Changing an antibody Fv against a bacterial Mrr-like domain

The target is a bacterial restriction system protein, an Mrr-like N-terminal domain-containing protein.

Target sequence: MAVPNFQEFFWPLLELASDGQEHTLTEAAEVVARRFGLTEAERNEPLPSGKQTRFWNRLSWARTYLQKAQLLASAGRARFRITERGRKVLEEHPPALDVSYLLE

Starting Fv, numbered sequentially along each chain: VH: QVQLVQSGAEVKKPGASVKVSCKVSGYTIIDYAIHWVRQAPGKGLEWMGGFIPDINYRIYAQKFQGRVTMTEDTSTDTAYMELSSLRSEDTAVYYCATRVFDESPYLILDPWGRGTLVTVSS VL: QSALTQPPSASGSPGQSVTISCTGTSSDVRGYDYVSWYQQHPGKAPKLMIYEDSKRPSGVPDRFSGSKSGNTASLTVSGLQAEDEADYYCSSSDFLGLRAVFGTGTKVTVL

Computed backbone of the complex, before any changes:
């Protein structure tokens, strides 16, 4: 299956962080890749620049958007943890956790 | 080197529509956001709207809501901006610009196209 | 939409410093998001000079610096050179970088 767009990673990232622990983006990449059934080819597909993969790029955007919406907090270089606001979003279980939802 | 190549200048009559193209070279359009900014002669920059191809998400400035449509063709890495019901005050240079990835998730427009002059006159 | 207010002009002699202010009349600047600065020479497209209030993209000389305090962002051009004569625009966005606004623009003249 093709690499999902970065919105598709919002909920999985929030769920991963639901244990309240610090998580790295590298750790999240492993969990998310398995969750979406990504092949090694899909996971390693480079962007045209060759500087990073499409998967890593989109996952990084998702993490950043969740941090800016204050659903995740930075816990250092590429580390994050869930916020109280993020926990409330998990409890509310909105029909879609997308860019429109985060703008609120 | 990334370049944004825009279509050539256009002359239109009031009430017509214009569709400006912006071809992305060196990047795949699906991986970036495309924004449109215009500048009337002797005036400042005016943001018209933006488009994120990856999620098919469009945001237009309130002023242009209902008159502007931003689309893309991912097979040719080309973005389009169509402005309808043209008036003389729509005479401007229309720029496309991309949002830089990995330097910032915020609105940063780099690089820019060279601009497309659209002149609306009777 | 809200506008970001800049002085219409600023000037300095070669080697001096010029500082341009950018003040929001709404929440667009008040710590919700970052400010960027663009340089535009006549007949040319704008060029990004500063992003995230104070960061310089690769290739922009360190004599260009940015800061933000409260509702006002500032661009300082030190060591002023003839090529710095241009129009300068600030810009800000919503917190996700989806909506934008530009400042009114400042013409910098090198005397």

All structures and outcomes here are computed predictions, with no binding measurements behind them.

Round 1. Heavy-chain E103→D shortens a CDR-H3 acid that has no steady contact with the target. The calculation has no real preference. The aspartate finds no partner either, which probably explains the tie, and the starting design remains the incumbent.

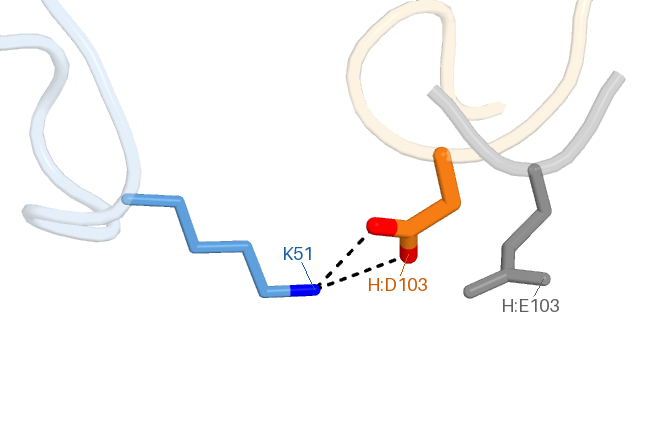
Heavy-chain E103→D near target K51, with the old side chain gray, the new one orange and target residues blue. The close-ups each come from a single predicted structure, whose polar contacts are dashed; the text goes by what most predictions agree on, which may be fewer bonds.

Round 2. Heavy-chain I30→T + D54→Q alters two loops. In CDR-H1, I30 grazes target R58. In CDR-H2, D54 rests against target N5, hydrogen-bonds to the F6 backbone and forms a salt bridge with R58. The pair is disfavored by the calculation. No reliable pose emerges, so the blame cannot be divided.

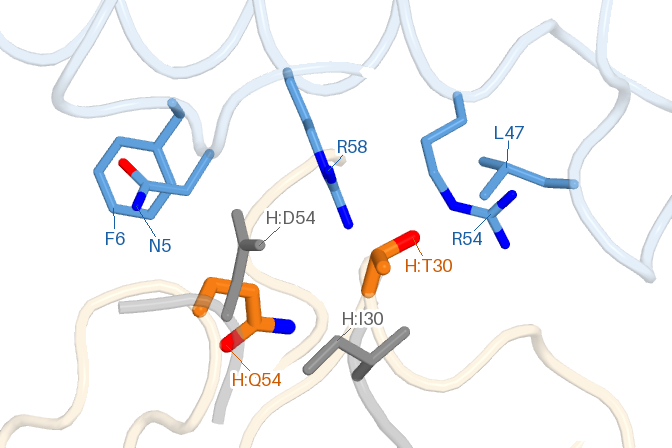
Heavy-chain I30→T + D54→Q, overlaid on the earlier pose, with target N5, F6, L47, R54 and R58.

Round 3. Next is heavy-chain F101→G + light-chain Y34→S. F101, in CDR-H3, lies against target W61, while Y34, in CDR-L1, has no lasting contact. The calculation disfavors the variant and cannot place it confidently. Glycine removes an aromatic contact and may loosen the loop, though losing Y34 could also matter.

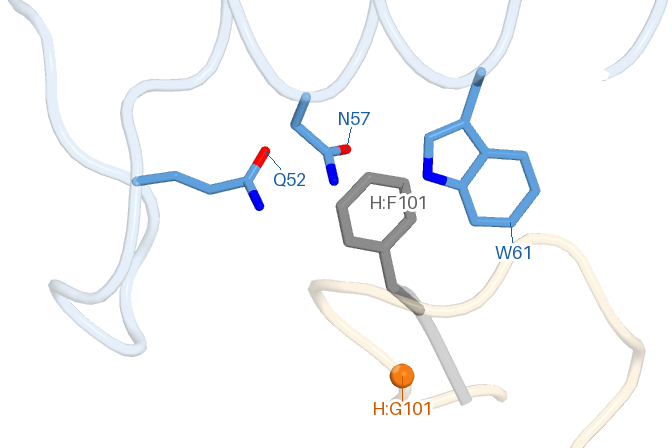
Heavy-chain F101→G with target Q52, N57 and W61.

Round 4. Heavy-chain D102→Q + light-chain D94→L removes an acid from each CDR3. D102 brushes target Q52 and N57, and D94 brushes target L103. This is strongly disfavored, with no dependable pose. Such faint contacts do not explain so large a drop.

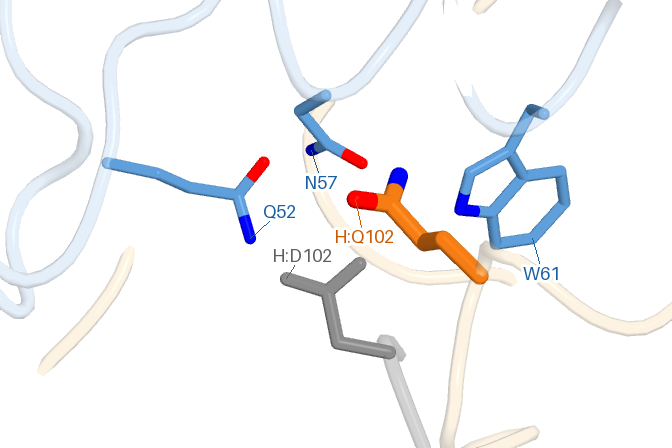
Heavy-chain D102→Q, overlaid on the earlier pose, with target Q52, N57 and W61.

Round 5. Heavy-chain Y57→D + Y106→N replaces two tyrosines, one in CDR-H2 against target V99 and one in CDR-H3 against target K68. The calculation strongly disfavors the result, and the pose is uncertain. An acid is plausibly a poor neighbor for valine, but neither change is tested alone.

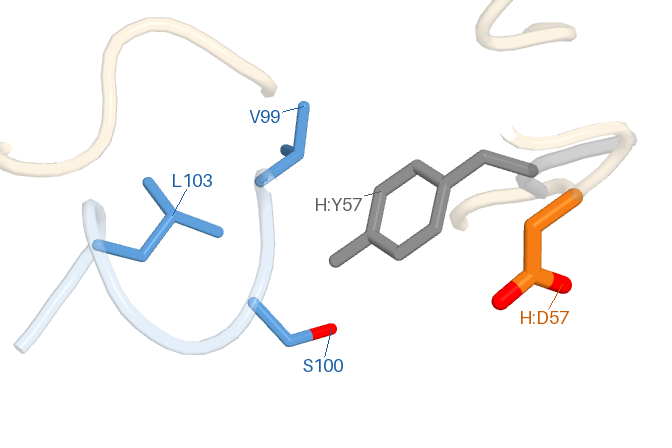
Heavy-chain Y57→D, overlaid on the earlier pose, with target V99, S100 and L103.

Round 6. Heavy-chain D54→Q + E103→D combines two earlier changes. D54 contacts target N5, F6 and R58, while E103 has no steady partner. The calculation favors this pair, which becomes the incumbent. Q54 keeps the hydrogen bond to the F6 backbone, trades the R58 salt bridge for a hydrogen bond, and packs against all three residues. D103 only skims target S60 and T64. Since E103→D was neutral alone, the longer glutamine probably helps, though it may need D103. Round 2 may therefore reflect I30→T.

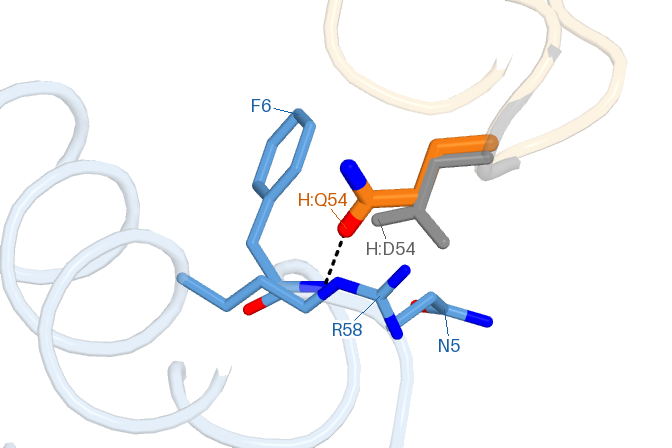
Heavy-chain D54→Q with target N5, F6 and R58.

Round 7. Heavy-chain Q54→D + P105→F restores the aspartate and replaces a CDR-H3 proline. Q54 engages target N5, F6 and R58, and P105 sits against target T64 and K68. The combination is disfavored. D54 regains the salt bridge but loses F6, and F105 retains only T64. Either loss could be responsible, as could removing proline's restraint on the loop.

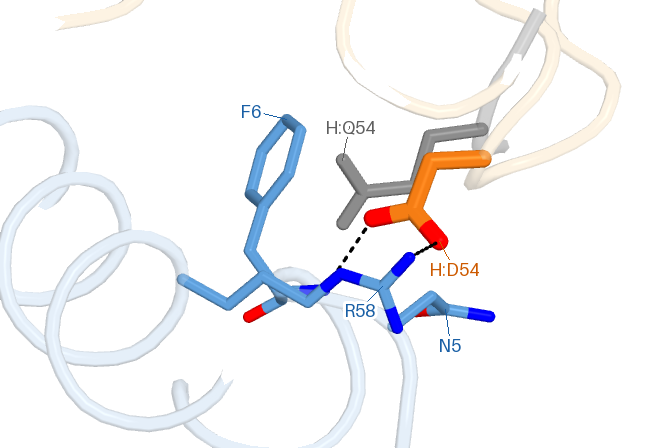
Heavy-chain Q54→D with target N5, F6 and R58.

Round 8. Light-chain L98→I changes a CDR-L3 leucine that leans on target L103. The calculation rates it level with the incumbent, which stays. Isoleucine lightly touches target Y65, V99 and L103, suggesting that either hydrophobic shape will serve.

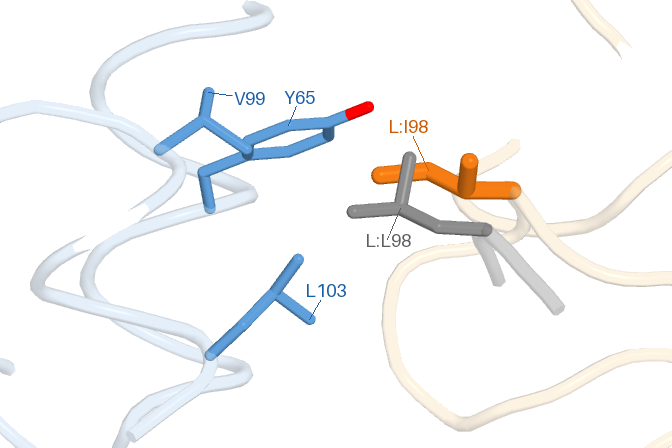
Light-chain L98→I with target Y65, V99 and L103.

Round 9. In heavy-chain Y27→D + light-chain D94→M, the CDR-H1 tyrosine starts against target S49 and the aspartate just reaches target L103. The variant is heavily disfavored by the calculation. Neither replacement holds a contact. Heavy-chain Y57 picks up target L103, while light-chain F95 loses target A69. Both variants lacking D94 fare much worse, hinting that it supports CDR-L3, although each carries a second change.

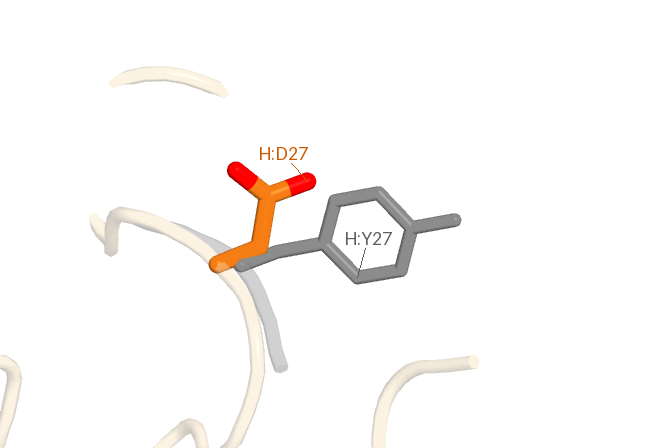
Heavy-chain Y27→D, with the old binder overlaid on the new pose and no target residue close enough to draw.

Round 10. Heavy-chain D103→I + light-chain L96→A comes next. D103 skims target S60 and T64, whereas L96, in CDR-L3, nestles among target Y65, K68, L102 and L103. The calculation disfavors the pair. I103 packs against target K51. A96 has a backbone hydrogen bond to Y65 but packs only against L103. Underfilling this largely hydrophobic patch is a likely cost, though it is not isolated.

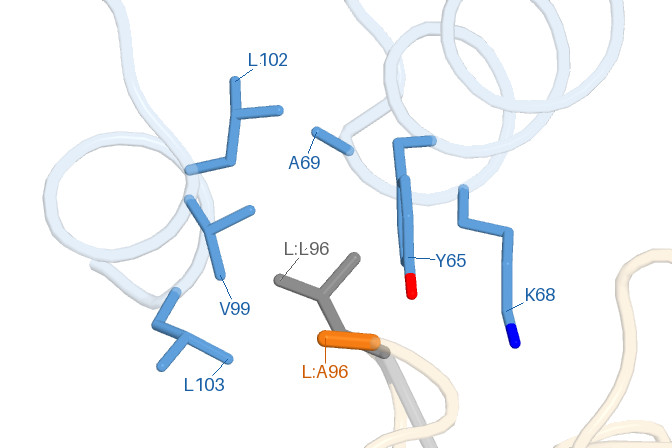
Light-chain L96→A with target Y65, K68, A69, V99, L102 and L103.

Round 11. Heavy-chain Y32→L replaces a CDR-H1 tyrosine with no steady target contact. It is favored by the calculation and joins Q54 and D103 in the incumbent. Leucine makes no steady contact either, but heavy-chain D103 now forms a salt bridge with target K51. The benefit seems indirect, perhaps because a smaller side chain lets CDR-H3 settle differently.

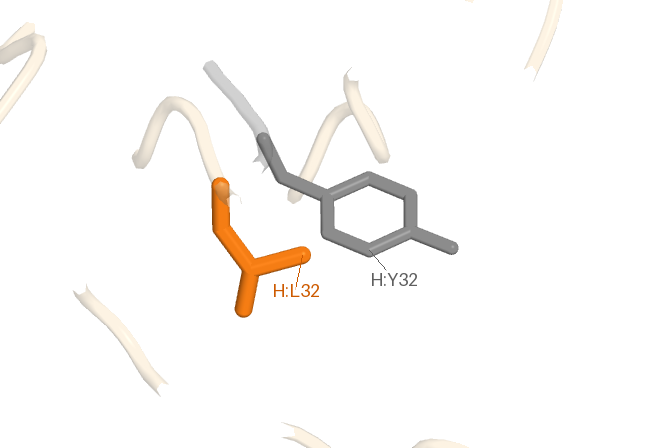
Heavy-chain Y32→L, with no target residue close enough to draw.

Round 12. Heavy-chain Y57→W + Y106→Q revisits the tyrosines lying against target V99 and K68, respectively. The calculation finds little difference, so the incumbent stands. W57 keeps V99, adds target L103 and hydrogen-bonds to target S100. Q106 loses its hold, and light-chain L96 loses a backbone hydrogen bond to target Y65. Gains and losses may cancel.

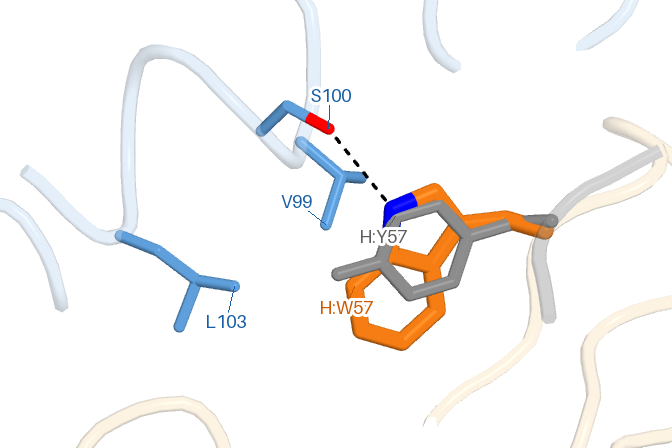
Heavy-chain Y57→W with target V99, S100 and L103.

Round 13. Heavy-chain D102→Q is tried alone. By now D102 packs against target L47 and K51, hydrogen-bonds to S49 and uses its backbone to bond with Q52. The change is neither favored nor disfavored, and is not kept. Q102 has no steady contact, heavy-chain F101 loses target F6 and its backbone bond to N57, and the D103 salt bridge disappears. These losses leave the tie unexplained. It does cast suspicion on light-chain D94→L in round 4, although the background differs.

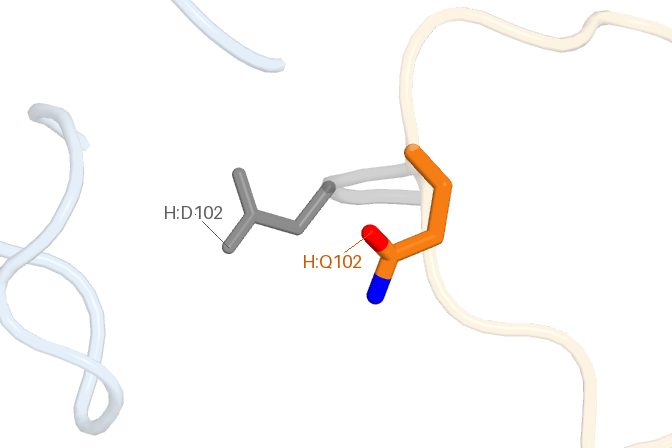
Heavy-chain D102→Q, with the old binder overlaid on the new pose and no target residue close enough to draw.

Round 14. Heavy-chain D31→F changes a CDR-H1 aspartate that rests on target L47 and forms salt bridges with R54 and R58. The calculation strongly disfavors it. Phenylalanine packs against target L47, P48 and R54, and light-chain L96 gains target K68, but both salt bridges are gone. Added packing apparently cannot replace a negative charge between two arginines.

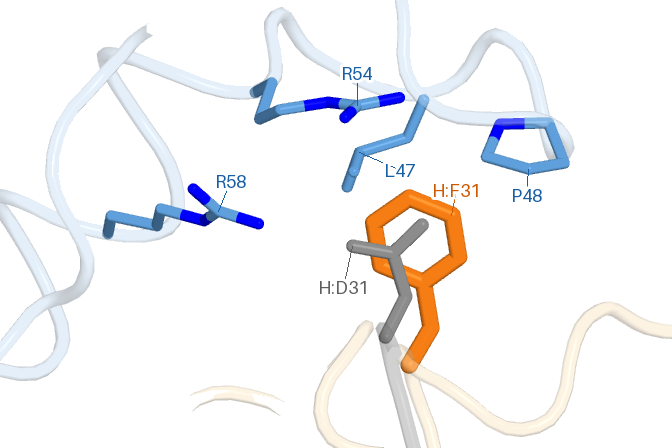
Heavy-chain D31→F with target L47, P48, R54 and R58.

Round 15. Heavy-chain Y27→R swaps a ring that now lies against target P48 and S49. This is disfavored by the calculation. Arginine only grazes target L47, and two salt bridges vanish: heavy-chain D103 to target K51, and light-chain D33 to target K68. A flat ring probably suits this proline-containing loop better than a charged side chain, consistent with round 9.

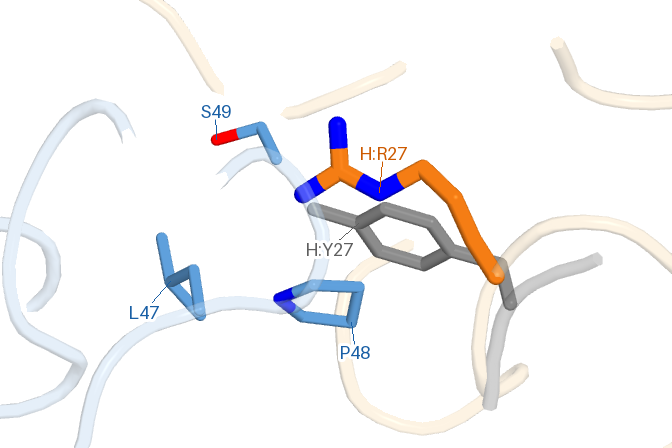
Heavy-chain Y27→R with target L47, P48 and S49.

Round 16. Heavy-chain R99→N shortens a CDR-H3 arginine that packs against target W61. The calculation shows no clear preference, and the incumbent is retained. N99 has no steady contact, heavy-chain F101 loses target F6, and light-chain L96 loses its backbone bond to target Y65. The arginine's packing appears dispensable.

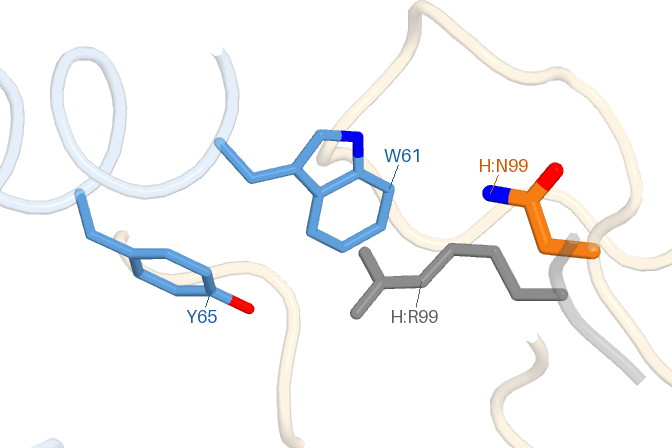
Heavy-chain R99→N with target W61 and Y65.

Round 17. Heavy-chain F101→N + D102→S alters adjacent residues. F101 packs against target F6 and W61, with backbone hydrogen bonds to N57 and W61, while D102 contacts target L47, S49, K51 and Q52. The pair is disfavored. N101 hydrogen-bonds to N57 and still touches W61, but S102 holds nothing steadily. The D103 salt bridge and the light-chain L96 bond to target Y65 also go. Because round 13 tolerated losing D102's contacts, the missing ring is the likelier cause, though serine is untested alone.

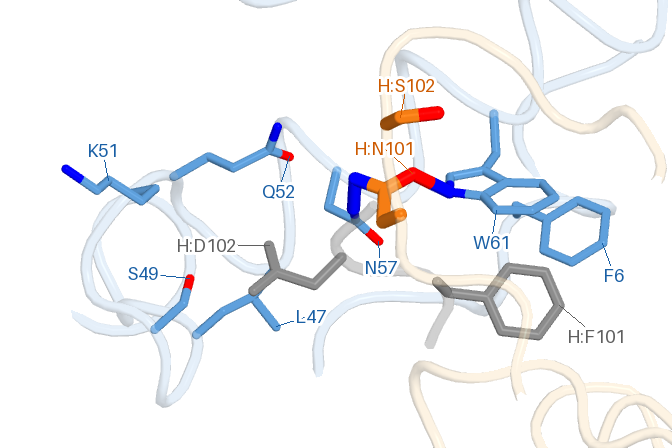
Heavy-chain F101→N + D102→S with target F6, L47, S49, K51, Q52, N57 and W61.

The best design is the incumbent from round 11, carrying heavy-chain Y32→L + D54→Q + E103→D. The calculation favors it over the start by a large margin, with moderate confidence in its predicted interface.

Final Fv: VH: QVQLVQSGAEVKKPGASVKVSCKVSGYTIIDLAIHWVRQAPGKGLEWMGGFIPQINYRIYAQKFQGRVTMTEDTSTDTAYMELSSLRSEDTAVYYCATRVFDDSPYLILDPWGRGTLVTVSS VL: QSALTQPPSASGSPGQSVTISCTGTSSDVRGYDYVSWYQQHPGKAPKLMIYEDSKRPSGVPDRFSGSKSGNTASLTVSGLQAEDEADYYCSSSDFLGLRAVFGTGTKVTVL

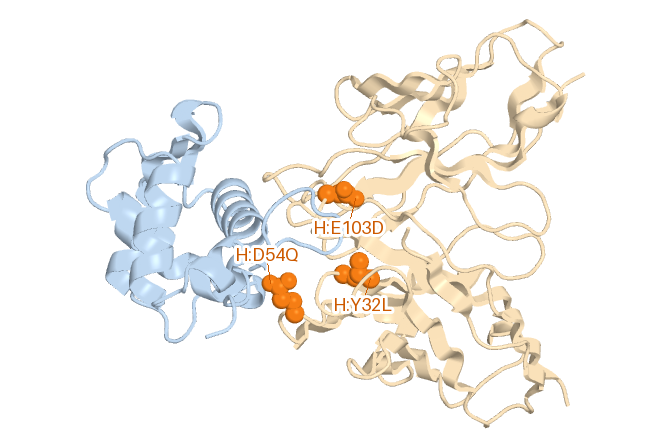
The final complex, with the target pale blue, the binder pale orange and side chains that differ from the start as orange spheres.

For this target, the predictions most clearly favor an acid at heavy-chain 31, facing target R54 and R58, and a ring at heavy-chain 27, against target P48 and S49. They also favor leucine over tyrosine at heavy-chain 32, which accompanies a salt bridge from heavy-chain D103 to target K51.

Paired changes give less certain support for glutamine at heavy-chain 54, reaching target N5, F6 and R58, and for aromatics at heavy-chain 101 and 57, covering target W61 and V99, respectively. The same caution applies to a bulky hydrophobic residue at light-chain 96, among target Y65, L102 and L103. Heavy-chain 99 and 102 and light-chain 98 each tolerate the replacement tried alone.

The predictions argue against trading the charge of heavy-chain D31 for bulk or putting a charge at heavy-chain 27. More tentatively, they discourage shrinking heavy-chain F101 or light-chain L96, and making light-chain D94 hydrophobic, even though it hardly touches the target.